# Nanobody variants against FAD assembly factor SdhE

The target is FAD assembly factor SdhE from Rhodobacterales: MKELGPKGEPRETKLRRLKLRSMRRGIKEMDLILGGFATHGLDQLSDAELAVYDEMLSESDHDMYQWASGQAAAPERFAPLIARAVEGSKLF

The starting nanobody, numbered sequentially along its chain, is: EVQLVESGGGLVQPGRSLTLSCAASGSTRFFVAMGWYRQAPGKQRELVAAILFIRTKYADSVKGRFTISRDNAKNSIYLQMNSLRPEDTALYYCARRDPHEDRKIYWGQGTQVTVSS

Backbone model:
Amino acid sequence: MKELGPKGEPRETKLRRLKLRSMRRGIKEMDLILGGFATHGLDQLSDAELAVYDEMLSESDHDMYQWASGQAAAPERFAPLIARAVEGSKLF
Amino acid sequence: EVQLVESGGGLVQPGRSLTLSCAASGSTRFFVAMGWYRQAPGKQRELVAAILFIRTKYADSVKGRFTISRDNAKNSIYLQMNSLRPEDTALYYCARRDPHEDRKIYWGQGTQVTVSS
């Protein structure tokens, strides 16, 4: 029996879904940041961190870009993941 | 073709300061990471400082003494090097990371910094 759906989903299935969502963003900058992170660092997140990341991917790309670039402060629950995504994107 | 032109190197006494400059051809837009690496004789090239967006990184050995900055209007980055030490002697390279072409790094030819003994 499958545990399908965002909140009951097995970790391996969630990782595949989140990698896909990370690589399909509405602006190029976020494609590069989140797609790079999905390639290099997403597997390193704990289950708890993946749940927060899943929530974060529902935010607008423009807001996330403002957070990643430092032009606006990220919400506290997302700030560590934004920083990890920028670092893990290998843009640096 | 991306070109990076460093300047500002030279021979200085310990404790003095230098500012390195790097002018880049093409876009140095906010999204493009740039930085400084250095290579001393007999050693591997190491990161000194990098800048992406407003975010910066420094090697532990230079924190508090070196400051990287960016002027996007001039397509340039700078490295302010204060309190120079003999161990800072190296060939300093400007670097630019392409966000698209497999994150390829483009290197300048380097500018020599020698802290006198």
């Amino acid at each position: 029996m499958k545990e399908l759906g965002p909140k009951g989903e097995p970790r391996e299935t969630k990782l595949r879904r989140l990698k896909l969502r990370s690589m399909r963003r509405g602006i190029k900058e976020m494609d590069l940041i989140l797609g790079g992170f999905a390639t290099h660092g997403l597997d390193q997140l704990s289950d708890a961190e993946l749940a927060v990341y899943d929530e974060m991917l529902s935010e607008s790309d423009h807001d996330m870009y403002q957070w990643a670039s430092g032009q606006a402060a990220a919400p506290e629950r997302f700030a560590p993941l934004i920083a990890r995504a920028v670092e893990g994107s290998k843009l640096f | 073709e991306v070109q990076l032109v460093e300047s500002g190197g030279g021979l200085v006494q310990p404790g003095r300061s230098l500012t390195l400059s790097c002018a880049a051809s093409g876009s140095t837009r906010f999204f493009v990471a740039m930085g400084w690496y250095r290579q001393a004789p007999g050693k591997q090239r190491e990161l000194v400082a990098a800048i992406l967006f407003i975010r910066t990184k420094y090697a532990d050995s230079v924190k508090g003494r070196f400051t990287i900055s960016r002027d996007n209007a001039k397509n340039s980055i700078y490295l302010q090097m204060n309190s120079l030490r003999p161990e800072d002697t190296a060939l300093y390279y400007c670097a630019r990371r392409d966000p698209h072409e497999d994150r390829k790094i483009y290197w300048g030819q380097g500018t020599q910094v020698t802290v006198s003994s």

All structures and binding outcomes here are computed predictions, and none has been checked by experiment.

## Step 1: L52V

The L52V variant's predicted engagement with the target fades relative to the starting design. In the binder's CDR2, L52 rests against target L91 and F92, while the valine variant cannot be placed reliably. Valine is shorter and branches closer to the backbone, so it may fail to reach this hydrophobic pair. The starting design remains the template, meaning the best design so far.

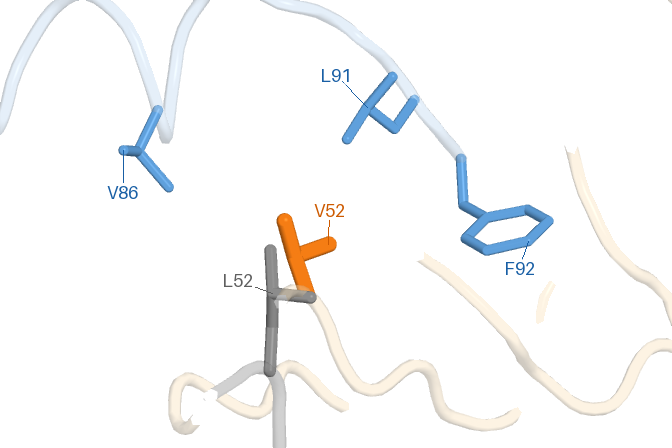
L52V beside target V86, L91 and F92, with the old side chain gray, the new one orange and target residues blue. In every panel, a dashed line is a polar contact in that particular model; the text goes by what most predictions agree on, which may be fewer bonds.

## Step 2: F31Y/R97F

Think of F31Y/R97F as a predicted downgrade to binding. Binder F31, in CDR1, lies against target E29, L32, I33 and L91, and binder R97, in CDR3, also meets L91. The variant has no dependable binding geometry. Burying a new hydroxyl or losing arginine's flexibility could each be costly, but the pair does not separate them. Neither replacement is kept.

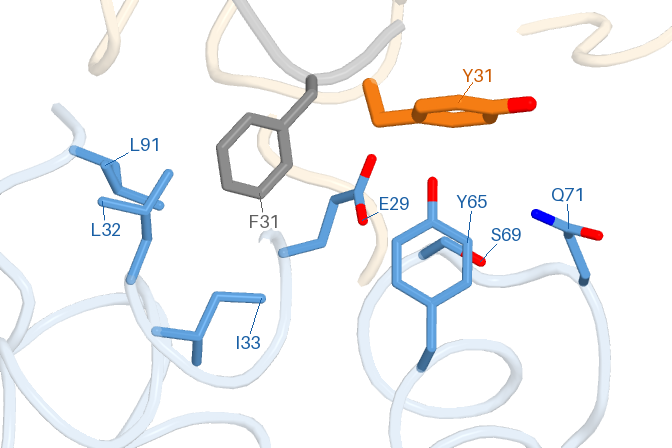
F31Y among target residues including E29, L32, I33 and L91.

## Step 3: R97Y

For R97Y, modelled target affinity is lower than the template's. The original arginine touches target L91, whereas the tyrosine's contacts are uncertain because the complex is poorly defined. A rigid ring may fit badly where a flexible chain lies along the target, so R97 stays.

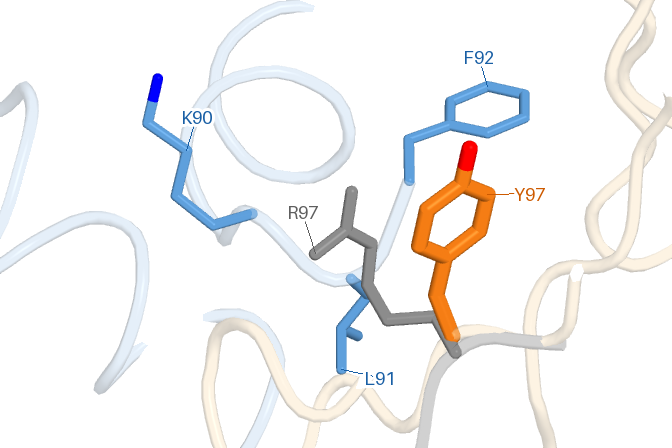
R97Y laid onto the template's pose, near target K90, L91 and F92.

## Step 4: L52Y

Next to the template, L52Y is predicted to bind the target worse. Leucine's packing against target L91 and F92 gives way to an unreliable model. With both smaller valine and larger tyrosine losing ground, the site appears selective for size and shape. L52 is retained.

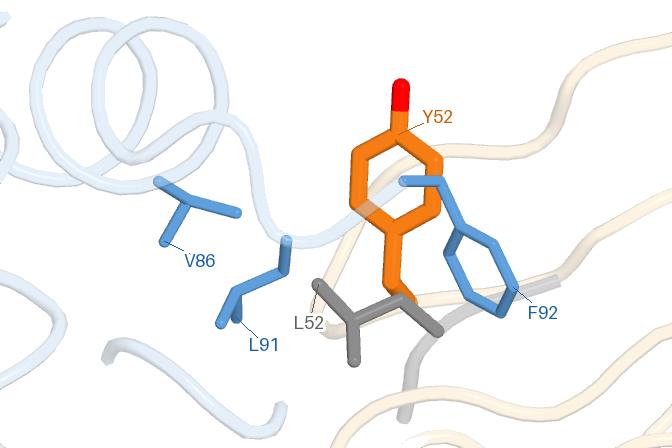
L52Y next to target V86, L91 and F92.

## Step 5: F53Y

In silico, F53Y should lower affinity for the target. Binder F53, in CDR2, nestles among target I33, Y65, A68 and S69. Adding just a hydroxyl leaves the binder without a convincing placement, perhaps because the ring's tip has neither spare room nor a hydrogen-bond partner. The template is unchanged.

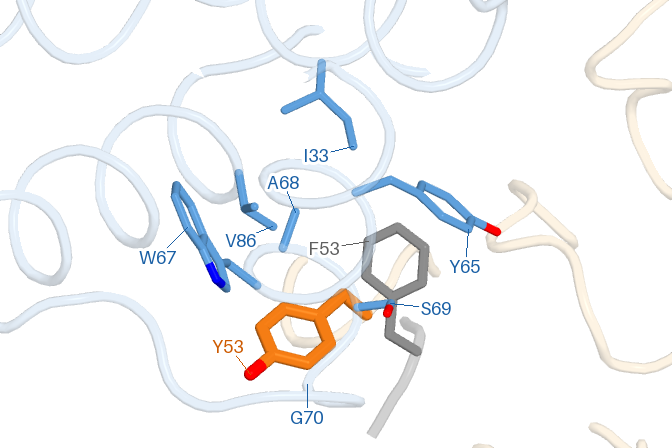
F53Y with nearby target residues, including I33, Y65, A68 and S69.

## Step 6: F30T/H100L

After F30T/H100L, the binder is expected to gain affinity over the template. Binder position 30, in CDR1, only grazes the target before and after. In CDR3, H100 contacts only target K28, while L100 also reaches E29 and L32. Binder P99 picks up target L91, although binder R103 stops packing there and binder K57 loses its salt bridge to target E87.

Leucine plausibly suits target L32 and the aliphatic stems of K28 and E29, but neither replacement is tested alone. Both enter the template.

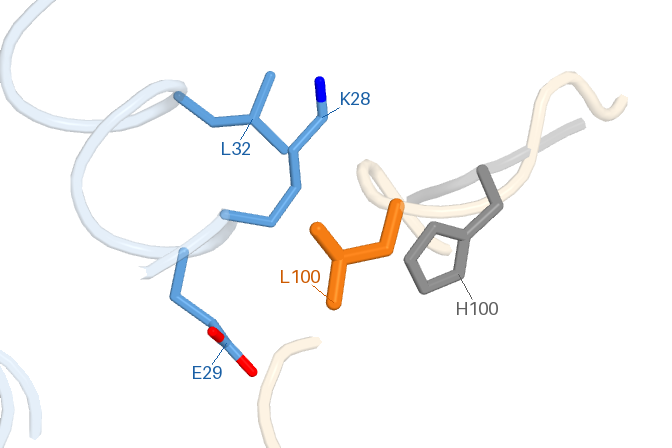
H100L by target K28, E29 and L32, with the old binder laid onto the new pose.

## Step 7: L52M/P99L

With L52M/P99L, modelled engagement with the target weakens. Binder M52 still meets target L91 and F92, but in CDR3, L99 only brushes target L32 and L91, where proline packs against L91. Binder L100 also loses target L32. New hydrogen bonds, from binder T30 to target Y65 and from binder K57 to the backbone of target F92, apparently do not compensate. The pair is dropped.

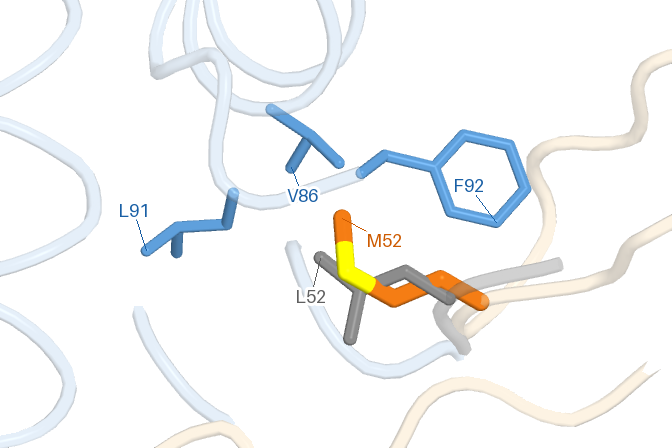
L52M alongside target V86, L91 and F92.

## Step 8: P99G/L100P

Consider P99G/L100P a large downgrade to predicted binding. In the template, P99 covers target L91 and L100 covers target K28, E29 and L32; the variant yields no trustworthy complex. Glycine loosens the backbone and proline restricts it, so together they may reshape CDR3 as well as removing leucine's surface. Neither is carried forward.

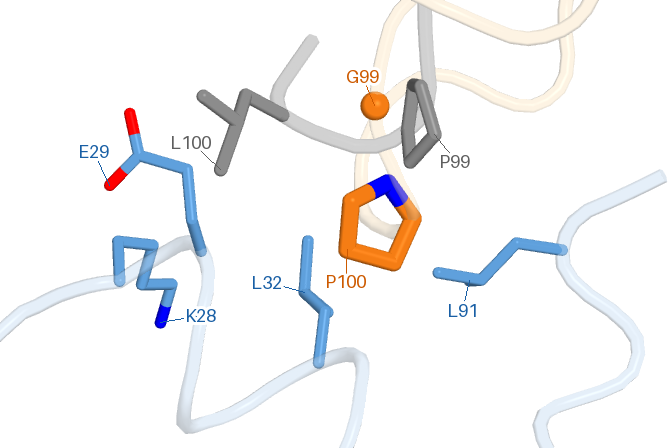
P99G/L100P superimposed on the template's pose, with target K28, E29, L32 and L91.

## Step 9: F53I

Variant F53I has far lower computed affinity than the template. Phenylalanine spans target I33, Y65, A68 and S69, and with isoleucine the binder's position becomes uncertain. Hydrophobicity alone seems insufficient here, probably because a compact, branched side chain cannot reproduce a broad, flat ring. F53 stays.

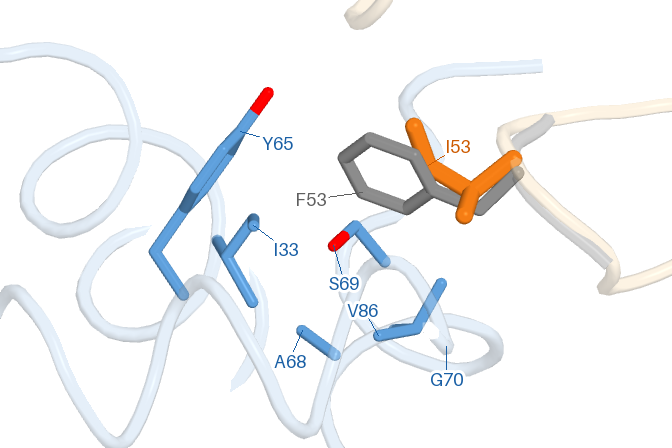
F53I overlaid on the template's pose, near target I33, Y65, A68 and S69.

## Step 10: R55L/L100I

Compared with the template, R55L/L100I binds worse in the prediction. In CDR2, binder R55 touches target A83 and V86, while L55 touches V86, E87 and F92. Binder I100 keeps leucine's partners. Elsewhere, binder P99 loses target L91, as binder T30 and I54 gain target Y65 and A83, respectively. These contacts do not clearly explain the loss, and the pair is set aside.

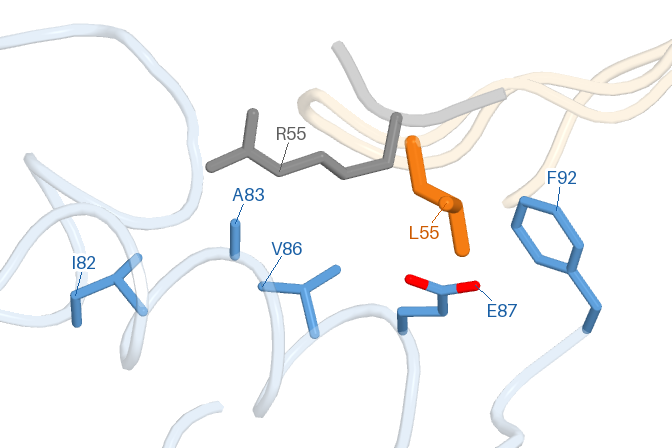
R55L amid target I82, A83, V86, E87 and F92.

## Step 11: A50V

By computation, A50V should leave affinity about where it is. Binder position 50, in CDR2, contacts target F92 as either alanine or valine. The extra methyl groups seem to be tolerated without adding anything useful, and the template keeps A50.

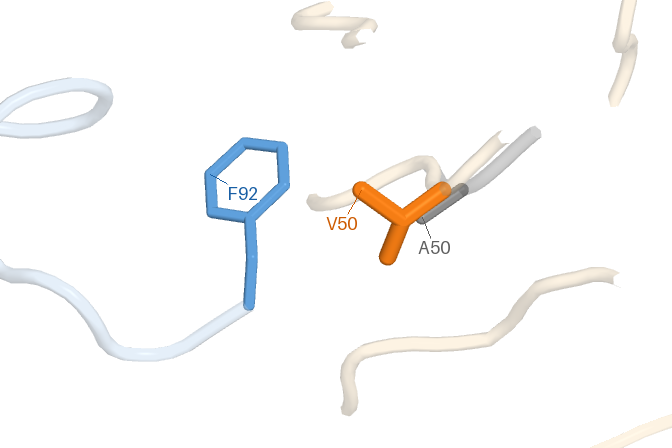
A50V beside target F92.

## Step 12: F53T/L100M

After F53T/L100M, the binder shows a large predicted loss of affinity. Binder F53 packs around target Y65 and binder L100 against target K28, E29 and L32, but neither successor can be located with confidence. Exchanging the ring for small, polar threonine is a likely cause given the other results at 53, though methionine may contribute. Both are discarded.

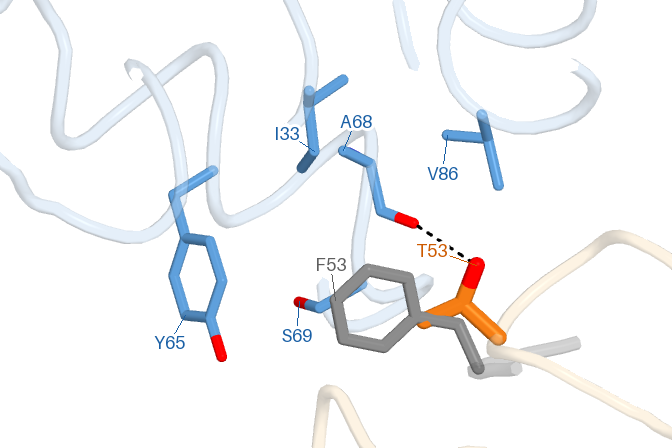
F53T with target I33, Y65, A68, S69 and V86.

## Step 13: K57E/P99L

The K57E/P99L variant's computed engagement declines, and the binder shifts on the target. Its CDR2 residue 57 moves from target F92 to L91, and L99 makes only glancing contact where proline packs on target L91. Binder F31, L52 and R55 lose target L91, F92 and A83, respectively, despite gains such as binder Y37 meeting target F92. A negative charge near target E87 might encourage the shift, but that effect is not isolated. The template stands.

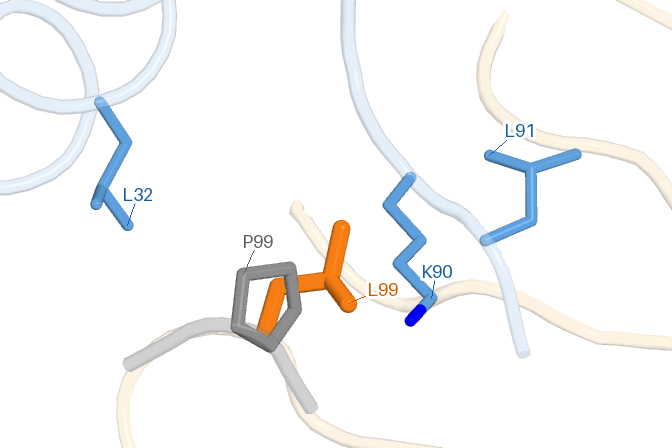
P99L near target L32, K90 and L91.

## Step 14: A33V

Think of A33V as an upgrade to predicted binding. This CDR1 position touches target F92 before and after, and binder P99 loses its packing on target L91. No new partner accounts for the gain, although valine may fill the space beside the F92 ring more snugly. V33 joins the template.

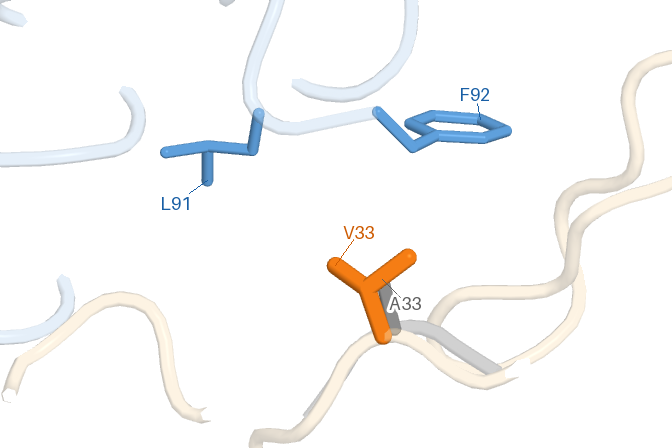
A33V next to target L91 and F92.

## Step 15: F31H/R97W

For F31H/R97W, expected affinity falls far below the template's. Binder F31 sits against target E29, L32, I33 and L91, and binder R97 now hydrogen-bonds to the backbone of target L91. The variant has no well-defined pose. Histidine may be too polar for that patch, and tryptophan may be too bulky to preserve the backbone bond. Neither is adopted.

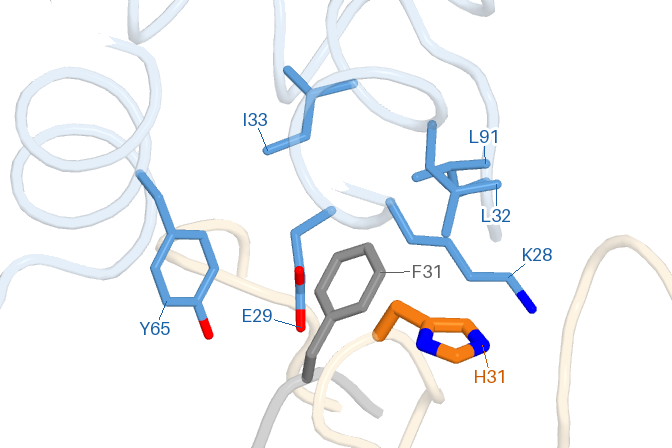
F31H among target K28, E29, L32, I33, Y65 and L91.

## Step 16: F31L

Next to the template, F31L is modelled as the poorer binder. Leucine keeps target E29, L32 and L91 but trades I33 for Y65, to which its backbone also hydrogen-bonds. Binder T30 bonds to Y65 too, while binder R55 loses target A83. The ring's reach toward target I33 may matter more than the added polar contacts. F31 remains.

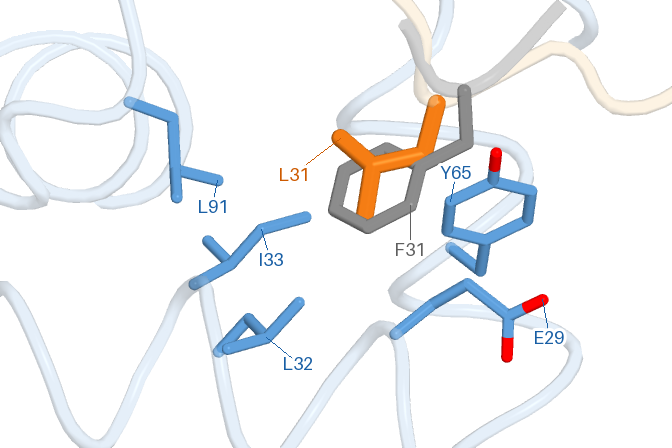
F31L against target E29, L32, I33, Y65 and L91.

## Step 17: R55H

In silico, R55H should raise affinity for the target. In this template, arginine packs against target A83, V86 and E87 and forms a salt bridge with E87. Histidine keeps A83 and V86, gives up E87 and hydrogen-bonds to the backbone of target A68. Binder F53 meanwhile loses target I33.

A compact ring that both packs and hydrogen-bonds may be worth more here than a salt bridge on a long, mobile side chain. H55 goes into the template.

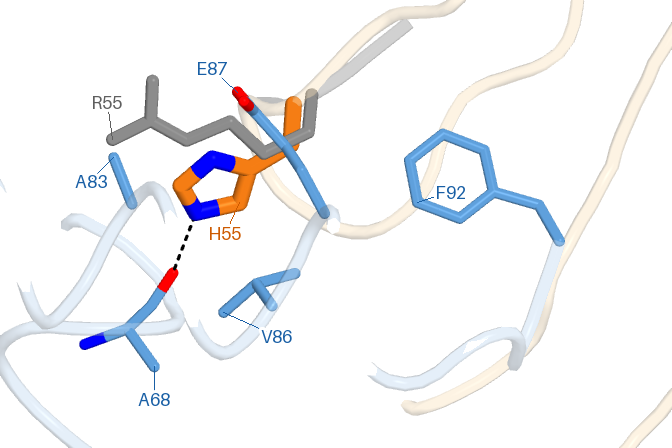
R55H surrounded by target A68, A83, V86, E87 and F92.

## Step 18: F31L/F53L

After F31L/F53L, expect a large loss in computed affinity. Both leucines keep the target partners of the rings they replace. Binder H55 loses its bond to target A68, while binder T30 and R97 gain hydrogen bonds to target Y65 and the F92 backbone, respectively. Those changes hardly explain so large a drop; the smaller side chains may cover the same residues less fully. Both phenylalanines stay.

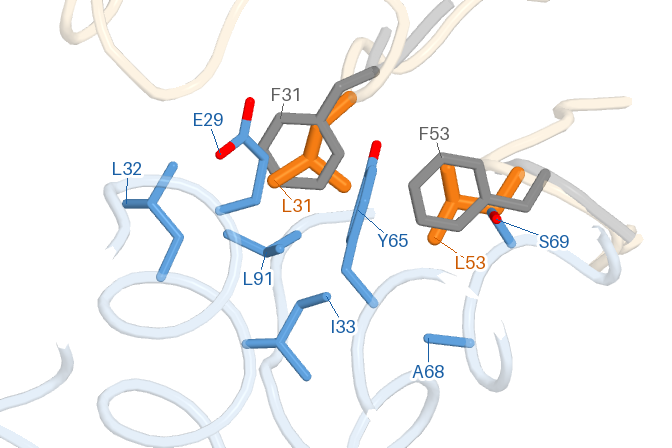
F31L/F53L with target E29, L32, I33, Y65, A68, S69 and L91.

## Step 19: V33A/P99L

The V33A/P99L variant's predicted engagement with the target intensifies. Binder residue 33 still touches target F92, and L99 packs against target L91, which proline only skims in this template. Binder H55 and K57 both gain contact with target E87, with K57 bonding to its backbone, while binder L100 loses target L32.

Valine at 33 helps in step 14, and P99L belongs to losing pairs in steps 7 and 13, so their value probably depends on the surrounding sequence. Neither replacement can take sole credit, and both are kept.

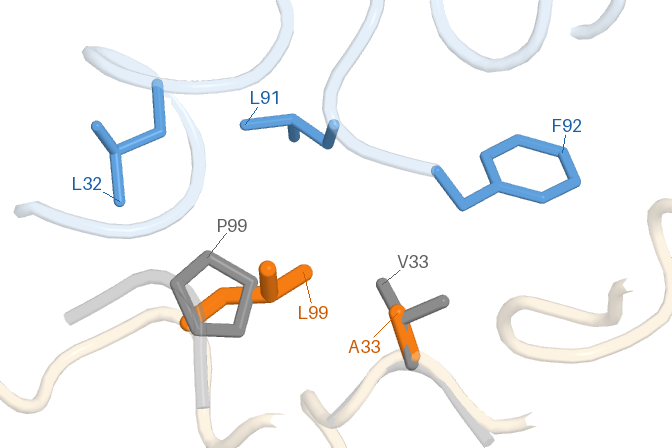
V33A/P99L beside target L32, L91 and F92.

## The best design and what the target wants

The best design overall is the variant from step 19: EVQLVESGGGLVQPGRSLTLSCAASGSTRTFVAMGWYRQAPGKQRELVAAILFIHTKYADSVKGRFTISRDNAKNSIYLQMNSLRPEDTALYYCARRDLLEDRKIYWGQGTQVTVSS

It differs from the start by F30T/R55H/P99L/H100L and is predicted to bind far better, with a confidently modelled interface.

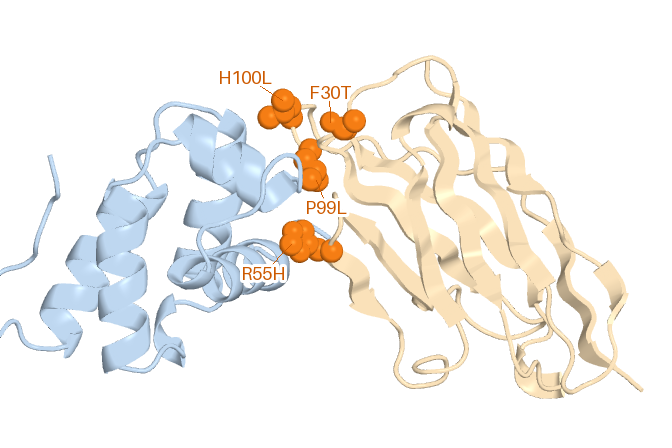
The final complex, with the target pale blue, the binder pale orange and the F30T/R55H/P99L/H100L side chains as orange spheres.

The predictions favor a hydrophobic core at binder positions 31, 52 and 53. Phenylalanine at 31 covers target E29, L32, I33 and L91, and phenylalanine at 53 lies against target Y65, A68 and S69. Leucine at 52 fits against target V86, L91 and F92. Every variant that alters one of these three fares worse, even when the replacement is conservative.

Around that core, the models prefer histidine at binder position 55, where it combines packing with a bond to the backbone of target A68. The best design also keeps K57, which bonds to the backbones of target E87 and F92. Small nonpolar residues suit binder positions 33 and 50. Leucines at 99 and 100 add packing on target L91 and on K28 and E29, respectively, though their support comes only from paired replacements.

The predictions argue against shrinking the core side chains or making them more polar, and against aromatics at binder position 97. On the weaker evidence of pairs, they also disfavor glutamate at 57 and a glycine-proline sequence at 99 and 100. Extra hydrogen bonds to target Y65 turn up in several losing variants, so they appear to be no substitute for well-fitted hydrophobic packing.